Client: My target is a DUF5753 domain-containing protein from Actinomycetes, possibly just one domain of it.

Target sequence: MEWARAARAGMRRLGDLHSITTYQRTTTFRIHEPAVLPGIVQTEAYQRRMLAWWYGFLNAPDDTEAVLAMRAQRTAVALHPSKRIAIVLGEQAVRTRRGTPEEHADQLSHLMSVARSPYVSVGIIPADAQRRAIASIGFWIFDEAAVALETPTAAIKVTRPNEIELYVELFNQLQAEAIYGHDARRLIAEVIARL

Starting minibinder: NSTAGLTVTYNGVTVTLLKMFKRGGRTKIIILVEQGDAYVLARIWFESENVTADELEEELLKALNTDDEDVLEAVERFIERYREALRR

The two are predicted to dock like this:
């Protein structure tokens, strides 16, 4: 979804919460992604596969190199010891292959490397987990200041405090359904081994 | 011989060969080394289609860059198992 906006807009970031300015001022990132890996943990190869599909699908001008440069800058701002980053993934986000088996192994290896950072937490909700929280869409919570979500055709920005509080509560419930540490590492390693 | 999934555990340290990719006369080996909550995932390229035990040991130890004797012993045992697997 974020990729669809990038492909349509090229370099344009019209008030989008996914900006260097937003990332710079954010201390705590809460990120839920049920089906795709968040951009800040994506390898360049993964990003290229996503952009290539979106440019083709939208019949849009190819701005790949400019978009990758901008995303690299954002990632460098977010993956910094001054930040606190909590990521909750659906198991499908880990399993879905966007490129070759080797490219996916590199992607999951990178995810595991990022997860070693003491300021980063990565949880995975197993596919067979009993789910109570209902959240079929990805969203990013920036501190308690804003929530970003995307559909294929729109970027949604939530700024009302009462609505943000609901997303924080939702994230806390999703977080409680996830596995961490050794169990999460074992799931990722199993995916790599079967590629 | 098959080295896929080769794993060794010694004194709380586990070394696992997760995957090997071979293409164009080159080999990439992905090894996970775990000790409690700590881990290192080593991705090692070799400019040969067949990787000897000595070559793997050298590069794995460089990637780990550790003085931890339990890790070093676990690696030694893992490499011996790798050497044995190559003989089959």
């Amino acid at each position: 979804m974020e990729w669809a906006r990038a492909a349509r807009a090229g370099m344009r970031r019209l008030g989008d919460l996914h900006s260097i300015t937003t990332y710079q001022r954010t201390t705590t990132f809460r990120i839920h992604e049920p089906a795709v890996l968040p951009g800040i943990v994506q390898t360049e190869a993964y990003q290229r596969r996503m952009l290539a599909w979106w440019y083709g699908f939208l019949n849009a001008p190819d701005d790949t190199e400019a978009v990758l440069a901008m995303r690299a800058q954002r990632t460098a701002v977010a993956l910094h010891p001054s930040k606190r980053i909590a990521i909750v993934l659906g198991e499908q986000a880990v399993r879905t292959r966007r490129g070759t088996p080797e490219e996916h192994a590199d992607q999951l290896s990178h995810l595991m490397s990022v997860a070693r950072s003491p300021y980063v937490s990565v949880g995975i909700i197993p596919a067979d987990a009993q789910r109570r929280a209902i959240a079929s869409i990805g969203f990013w919570i920036f501190d308690e200041a804003a929530v970003a979500l995307e559909t294929p055709t729109a970027a949604i920005k939530v700024t009302r405090p009462n609505e943000i509080e609901l997303y924080v509560e939702l994230f806390n419930q999703l977080q409680a359904e996830a596995i961490y540490g050794h169990d999460a590492r074992r799931l990722i390693a199993e995916v790599i081994a079967r590629l | 011989n098959s080295t896929a999934g080769l794993t060794v555990t010694y004194n709380g340290v586990t070394v696992t060969l997760l995957k090997m990719f071979k293409r164009g006369g080159r080999t990439k080996i992905i090894i996970l080394v775990e000790q409690g909550d700590a881990y290192v995932l080593a991705r090692i390229w070799f400019e040969s289609e067949n990787v000897t035990a000595d070559e793997l040991e050298e590069e794995l130890l460089k990637a780990l860059n550790t003085d931890d004797e339990d890790v070093l012993e676990a690696v030694e045992r893992f490499i011996e198992r790798y050497r044995e697997a190559l003989r089959r």

How does the binder sit?

Consultant: Its strands lie against a mostly helical site. All structures and binding outcomes here come from computation, with no experiment behind them. Residues numbered above 100 are the target's; the rest are the binder's.

Phe21 rests on Pro101, Glu102 and Ala105, and Leu18 on Ala189 and Ile192. Tyr39 lies against Met112, Arg116 and Arg185. Arg23, Lys28 and Arg43 form salt bridges to the acidic Glu102/Asp106 patch, and Glu34 pairs with Arg185. This design is the initial reference.

Client: Take lysine in place of Arg26, aspartate for Ala38, proline for Leu41 and lysine for Arg43. Arg26 and Ala38 lack steady contacts, Leu41 touches Ser109 and Met112, and Arg43 touches Ser109 and pairs with Asp106. What happens to affinity?

Consultant: Predicted affinity increases, making this the reference. Asp38 pairs with Arg116, Pro41 meets Met112 and Ser113, Lys43 keeps the Asp106 bridge, and Lys26 stays free. Elsewhere, Ile30 reaches Ala105 and Lys19 hydrogen-bonds to the Ala193 backbone, while Leu32 and Glu34 lose packing against Arg185. The fit may be better overall, but no single replacement can take the credit.

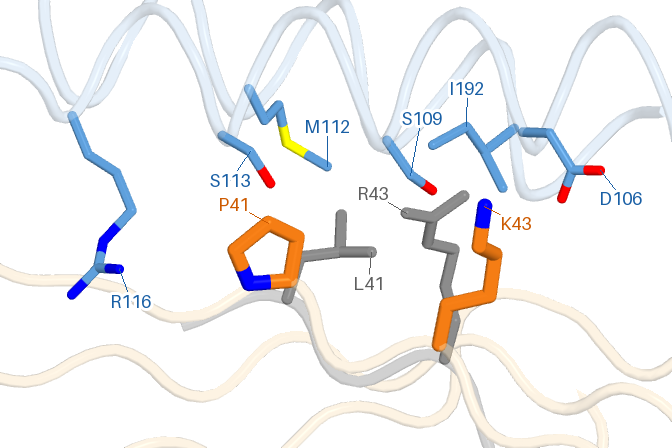
Proline for Leu41 and lysine for Arg43 near Asp106, Ser109, Met112 and Ser113, with old side chains gray, new ones orange and target residues blue. The close-ups each come from a single predicted structure, whose polar contacts are dashed; some don't hold up in repeat predictions, and the text doesn't count them.

Client: Does glutamine in place of Ala63, with aspartate for Glu69, outperform the reference? Both are helix positions without steady target contact.

Consultant: No, predicted performance is on par, so the reference stays. Neither new residue engages the target, which probably explains it.

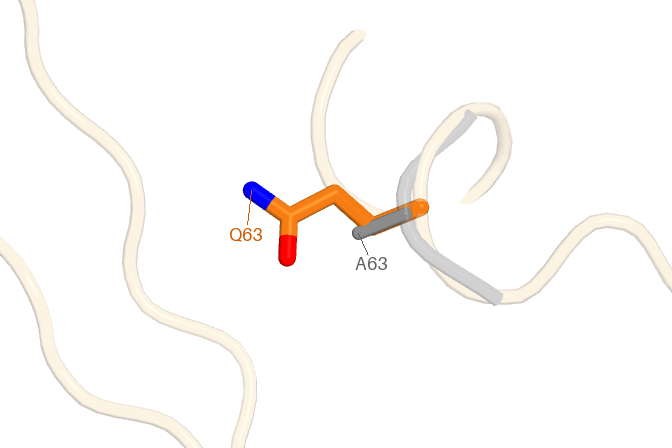
Glutamine for Ala63, with no target residue close enough to draw.

Client: Where does valine in place of Lys43, the strand residue paired with Asp106, stand?

Consultant: Ahead in the predictions, and it becomes the reference. Valine only grazes Asp106 and Ser109, so the contacts don't explain the gain. Its branched side chain favors strands, which may matter more than an exposed salt bridge.

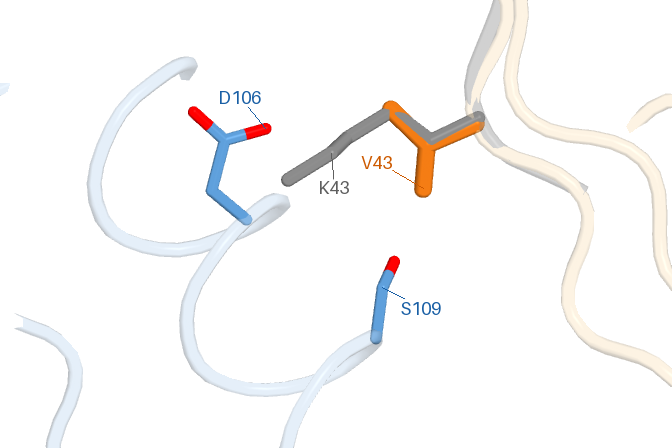
Valine for Lys43 beside Asp106 and Ser109.

Client: Evaluate methionine in place of Leu18, which lies on Ala189 and Ile192, with glutamate for Arg23, which pairs with Glu102.

Consultant: Computed affinity decreases. Met18 keeps those contacts and adds Met112, but Glu23 puts a negative charge beside Glu102. Repulsion is the likely cost, though methionine may contribute.

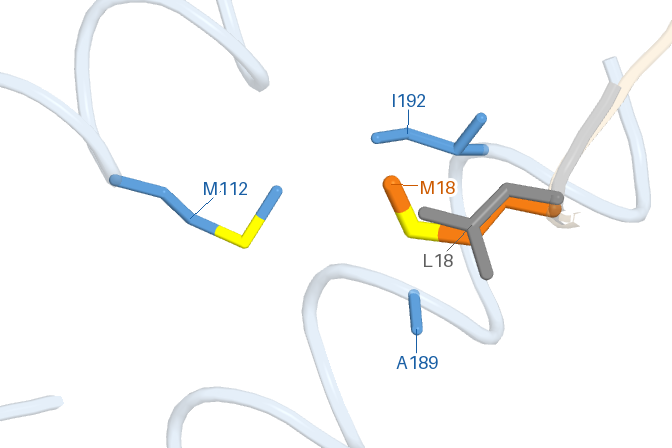
Methionine for Leu18 among Met112, Ala189 and Ile192.

Client: Consider valine in place of Leu18, leucine for Ile30, tryptophan for Tyr39 and valine for Trp45. Leu18 touches Ala189 and Ile192, Ile30 touches Ala105, and Trp45 brushes Glu102. Tyr39 lies on Met112, Arg116 and Arg185, hydrogen-bonding to the Met112 and Arg116 backbones. Does this beat the reference?

Consultant: No, it is predicted to underperform. Val18 and Leu30 keep the same partners, and Val45 has none. Trp39 adds Ala115 but loses the side-chain hydrogen bond to the Arg116 backbone. That loss may matter, though the replacements can't be separated.

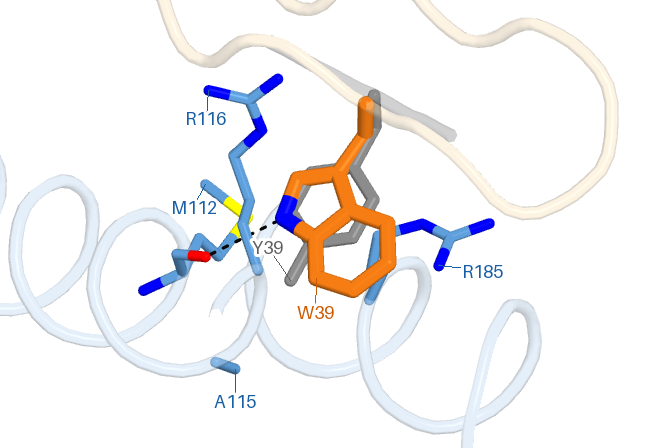
Tryptophan for Tyr39 with Met112, Ala115, Arg116 and Arg185.

Client: Where does valine in place of Phe21, with phenylalanine for Tyr39, stand? Phe21 covers Pro101, Glu102 and Ala105; Tyr39 bonds to the Met112 and Arg116 backbones.

Consultant: Far behind in predicted binding, with no reliable placement on the target. Valine offers less surface and phenylalanine lacks the hydroxyl, so either could be responsible.

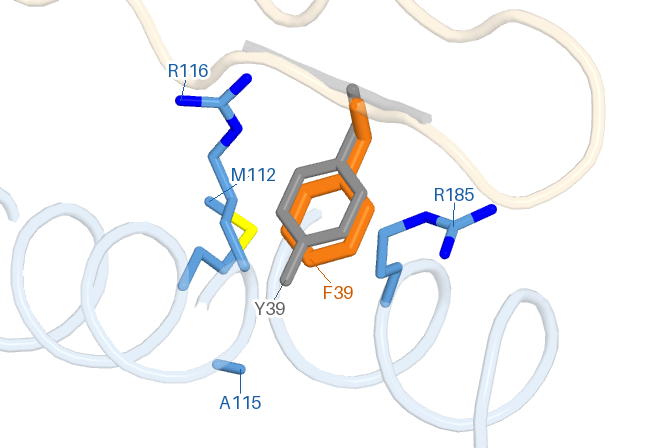
Phenylalanine for Tyr39 near Met112, Ala115, Arg116 and Arg185.

Client: What is the effect of glutamine in place of Thr16, which has no steady contact, and asparagine for Trp45, which skims Glu102?

Consultant: Modelled affinity increases, and this is the new reference. Neither new side chain holds onto the target, so the contacts leave the gain unexplained.

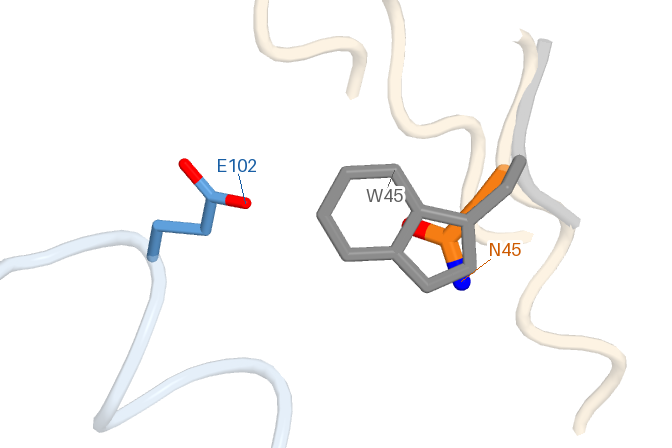
Asparagine for Trp45 near Glu102.

Client: Is leucine in place of Pro41, which sits against Met112 and Ser113, an improvement?

Consultant: No, it is expected to bind less well. Leucine touches Ser109 and Met112. Gln16 and Glu34 gain interactions with Arg186, but Lys19 loses its bond to Ala193, and Ile30 moves from Ala105 to Ile192. Compact proline, although unusual in a strand, seems to seat the sheet better.

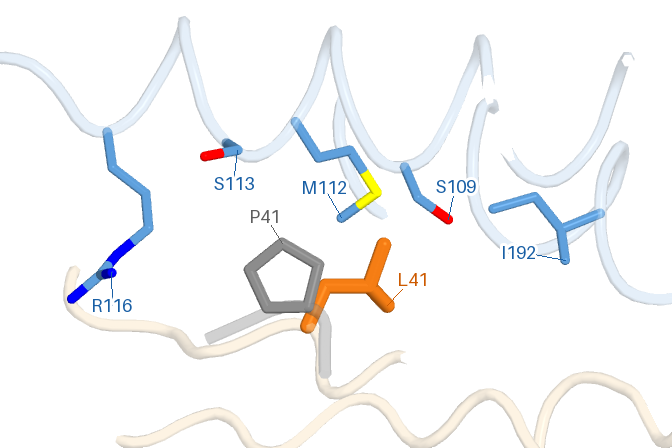
Leucine for Pro41 near Ser109, Met112 and Ser113.

Client: Where does asparagine in place of Phe21 stand? That ring covers Pro101, Glu102 and Ala105.

Consultant: Far behind, by prediction. Asparagine scarcely reaches Glu102, and Lys19 loses hold of Ala193. With only one replacement involved, this suggests that the patch needs broad nonpolar cover, which a small amide cannot give.

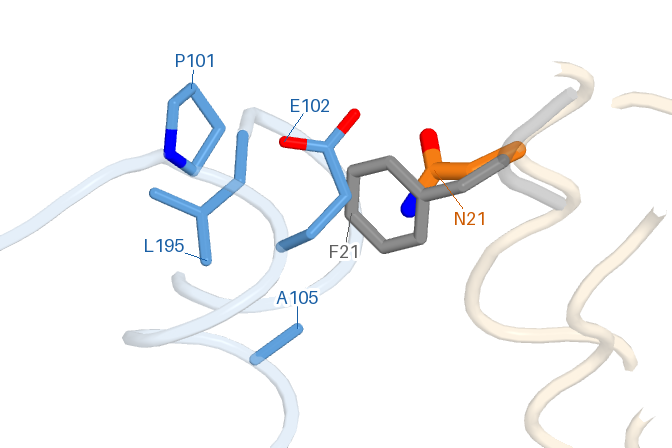
Asparagine for Phe21 by Pro101, Glu102 and Ala105.

Client: Evaluate asparagine in place of Phe21 again, with tyrosine for Arg23, proline for Glu34 and threonine for Val43. Besides Phe21's patch, the old residues bridge to Glu102, bridge to Arg185, and graze Asp106 and Ser109, respectively.

Consultant: Predicted affinity falls steeply, and no dependable pose emerges. Asn21 is already costly alone. Removing charges that complement the target and putting proline into this strand may add to the damage.

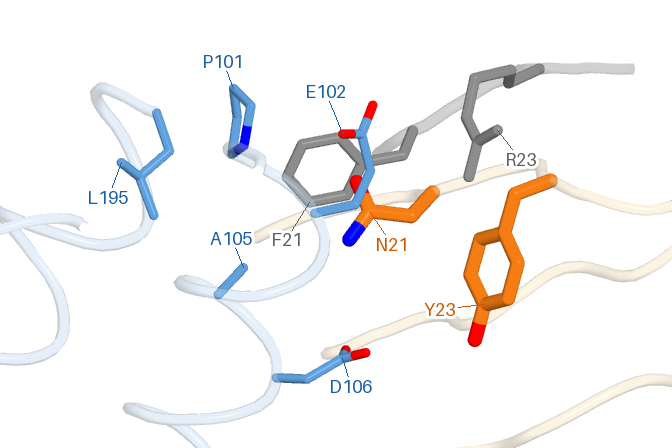
Asparagine for Phe21 and tyrosine for Arg23 near Pro101, Glu102, Ala105 and Asp106.

Client: Does valine in place of Ile30, on Ala105, with isoleucine for Tyr39, bonded to the Met112 and Arg116 backbones, outperform the reference?

Consultant: No, it underperforms in the model. Val30 only brushes Ala105, Ser109 and Ile192. Ile39 touches Met112, His182 and Arg185 but makes no hydrogen bonds, and the Lys28–Glu102 and Glu34–Arg185 bridges disappear. The shorter side chains probably let the binder shift.

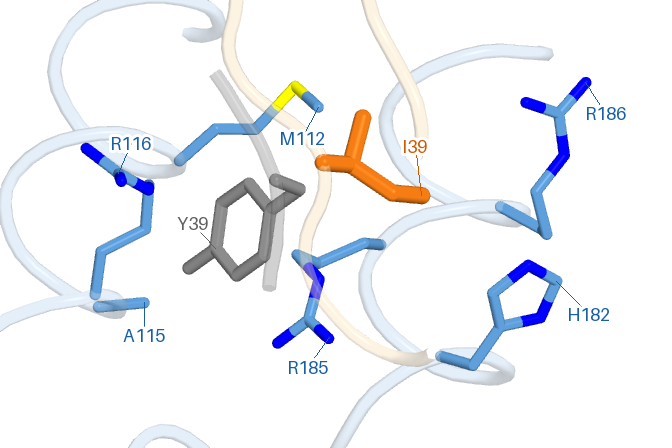
Isoleucine for Tyr39 near Met112, Arg116, His182 and Arg185.

Client: Where does phenylalanine in place of Leu18, with alanine for Glu34, stand? Leu18 rests on Ala189 and Ile192, and Glu34 pairs with Arg185.

Consultant: Its predicted binding is far behind, and its placement is uncertain. The ring may crowd the target helix, while alanine cannot form the salt bridge. Their shares are unknown.

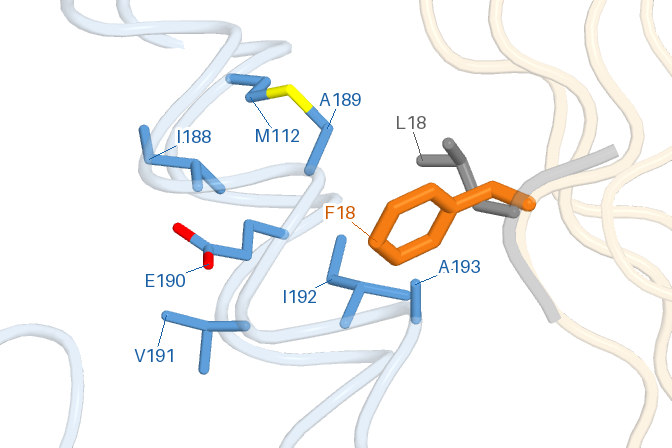
Phenylalanine for Leu18, overlaid on the earlier design's pose, near Met112, Ala189 and Ile192.

Client: What does lysine in place of Val43, which lightly touches Asp106 and Ser109, do to affinity?

Consultant: Predicted affinity decreases, even though lysine lies against Asp106 and restores the salt bridge. This agrees with the earlier comparison. The bridge may not repay the cost of ordering a flexible side chain and stripping water from the charges.

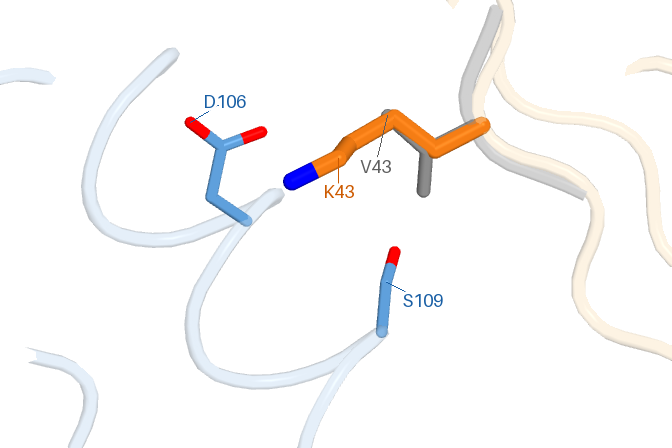
Lysine for Val43 beside Asp106 and Ser109.

Client: Does glutamine in place of Arg88, the terminal residue with no steady target contact, beat the reference?

Consultant: No, computed performance is about equal, and the reference stays. Glutamine makes no lasting contact either, so this charge appears unimportant.

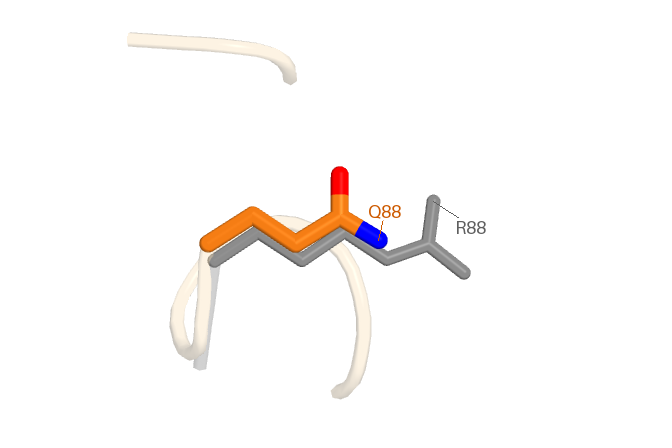
Glutamine for Arg88, with no target residue near enough to show.

Client: Take tyrosine in place of Leu18, lysine for Ile30, serine for Asp37 and methionine for Tyr39. Leu18 meets Ala189 and Ile192, Ile30 meets Ala105, loop residue Asp37 grazes Arg185, and Tyr39 bonds to Met112 and Arg116. Where does this stand?

Consultant: Far behind in the predictions, without a trustworthy pose. Extra bulk at 18, a charge facing Ala105 and the missing hydroxyl at 39 are all plausible causes.

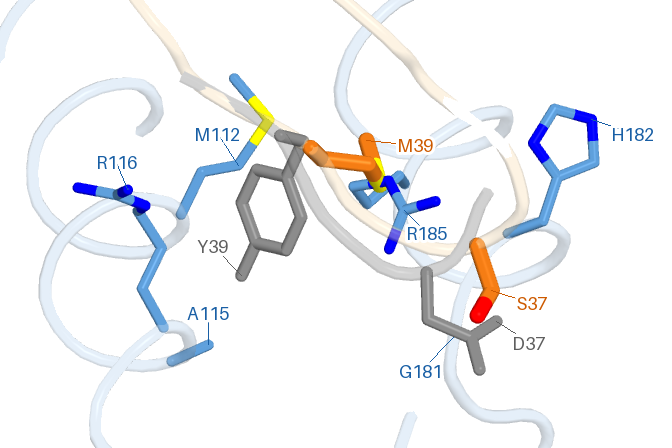
Methionine for Tyr39 and serine for Asp37, overlaid on the earlier design's pose, near Met112, Arg116 and Arg185.

Client: Evaluate arginine in place of Ile30, which touches Ala105, with methionine for Leu32, which skims Met112 and Ala189.

Consultant: Expected affinity drops sharply, and the model finds no convincing arrangement. As with lysine, a long charged side chain at 30 may suit this nonpolar spot poorly, though neither appears on its own.

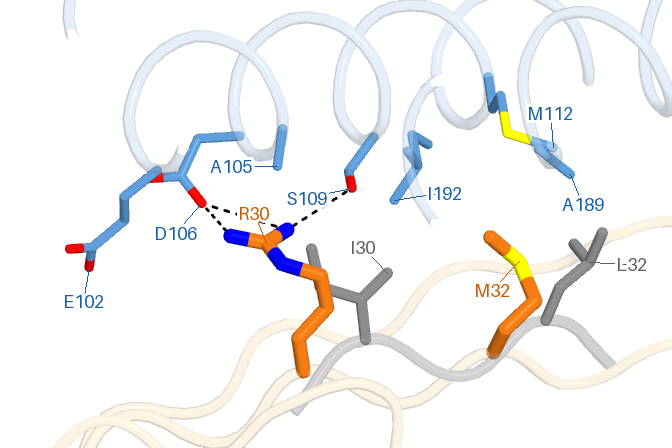
Arginine for Ile30 and methionine for Leu32 near Ala105, Ser109, Met112 and Ala189.

Client: Which design comes out best overall?

Consultant: The one carrying Gln16, Lys26, Asp38, Pro41, Val43 and Asn45. It is predicted to bind far better than the start, with a confidently modelled interface.

Final sequence: NSTAGLTVTYNGVTVQLLKMFKRGGKTKIIILVEQGDDYVPAVINFESENVTADELEEELLKALNTDDEDVLEAVERFIERYREALRR

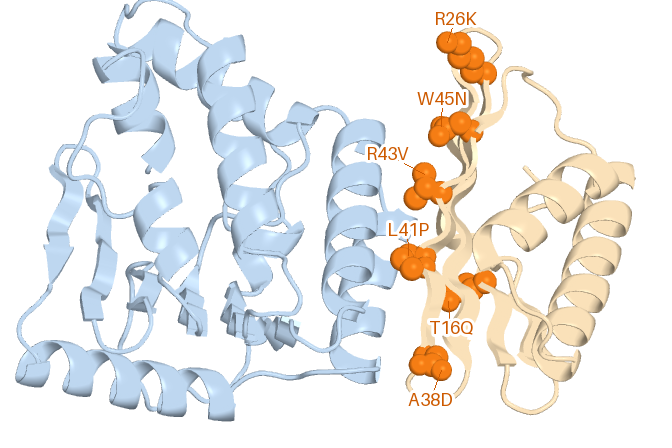
The whole final complex, with the target pale blue, the binder pale orange and side chains that differ from the start as orange spheres.

Client: What does this target want from a binder?

Consultant: The predictions favor a sheet with well-fitted nonpolar side chains. Single replacements support phenylalanine at 21 over Pro101, Glu102 and Ala105, proline at 41 against Met112 and Ser113, and valine rather than lysine at 43.

Combined replacements point, less firmly, to leucine at 18 on Ala189 and Ile192, isoleucine at 30 on Ala105, and tyrosine at 39 bonding to the Met112 and Arg116 backbones. The favored design also keeps Arg23 and Lys28 at the acidic patch, Glu34 opposite Arg185, and Lys19 against Ala193 and Leu195.

The predictions argue against a small side chain at 21 and, more tentatively, against rings at 18, positive charge at 30 and negative charge beside Glu102. They also caution against assuming that an extra salt bridge raises predicted affinity.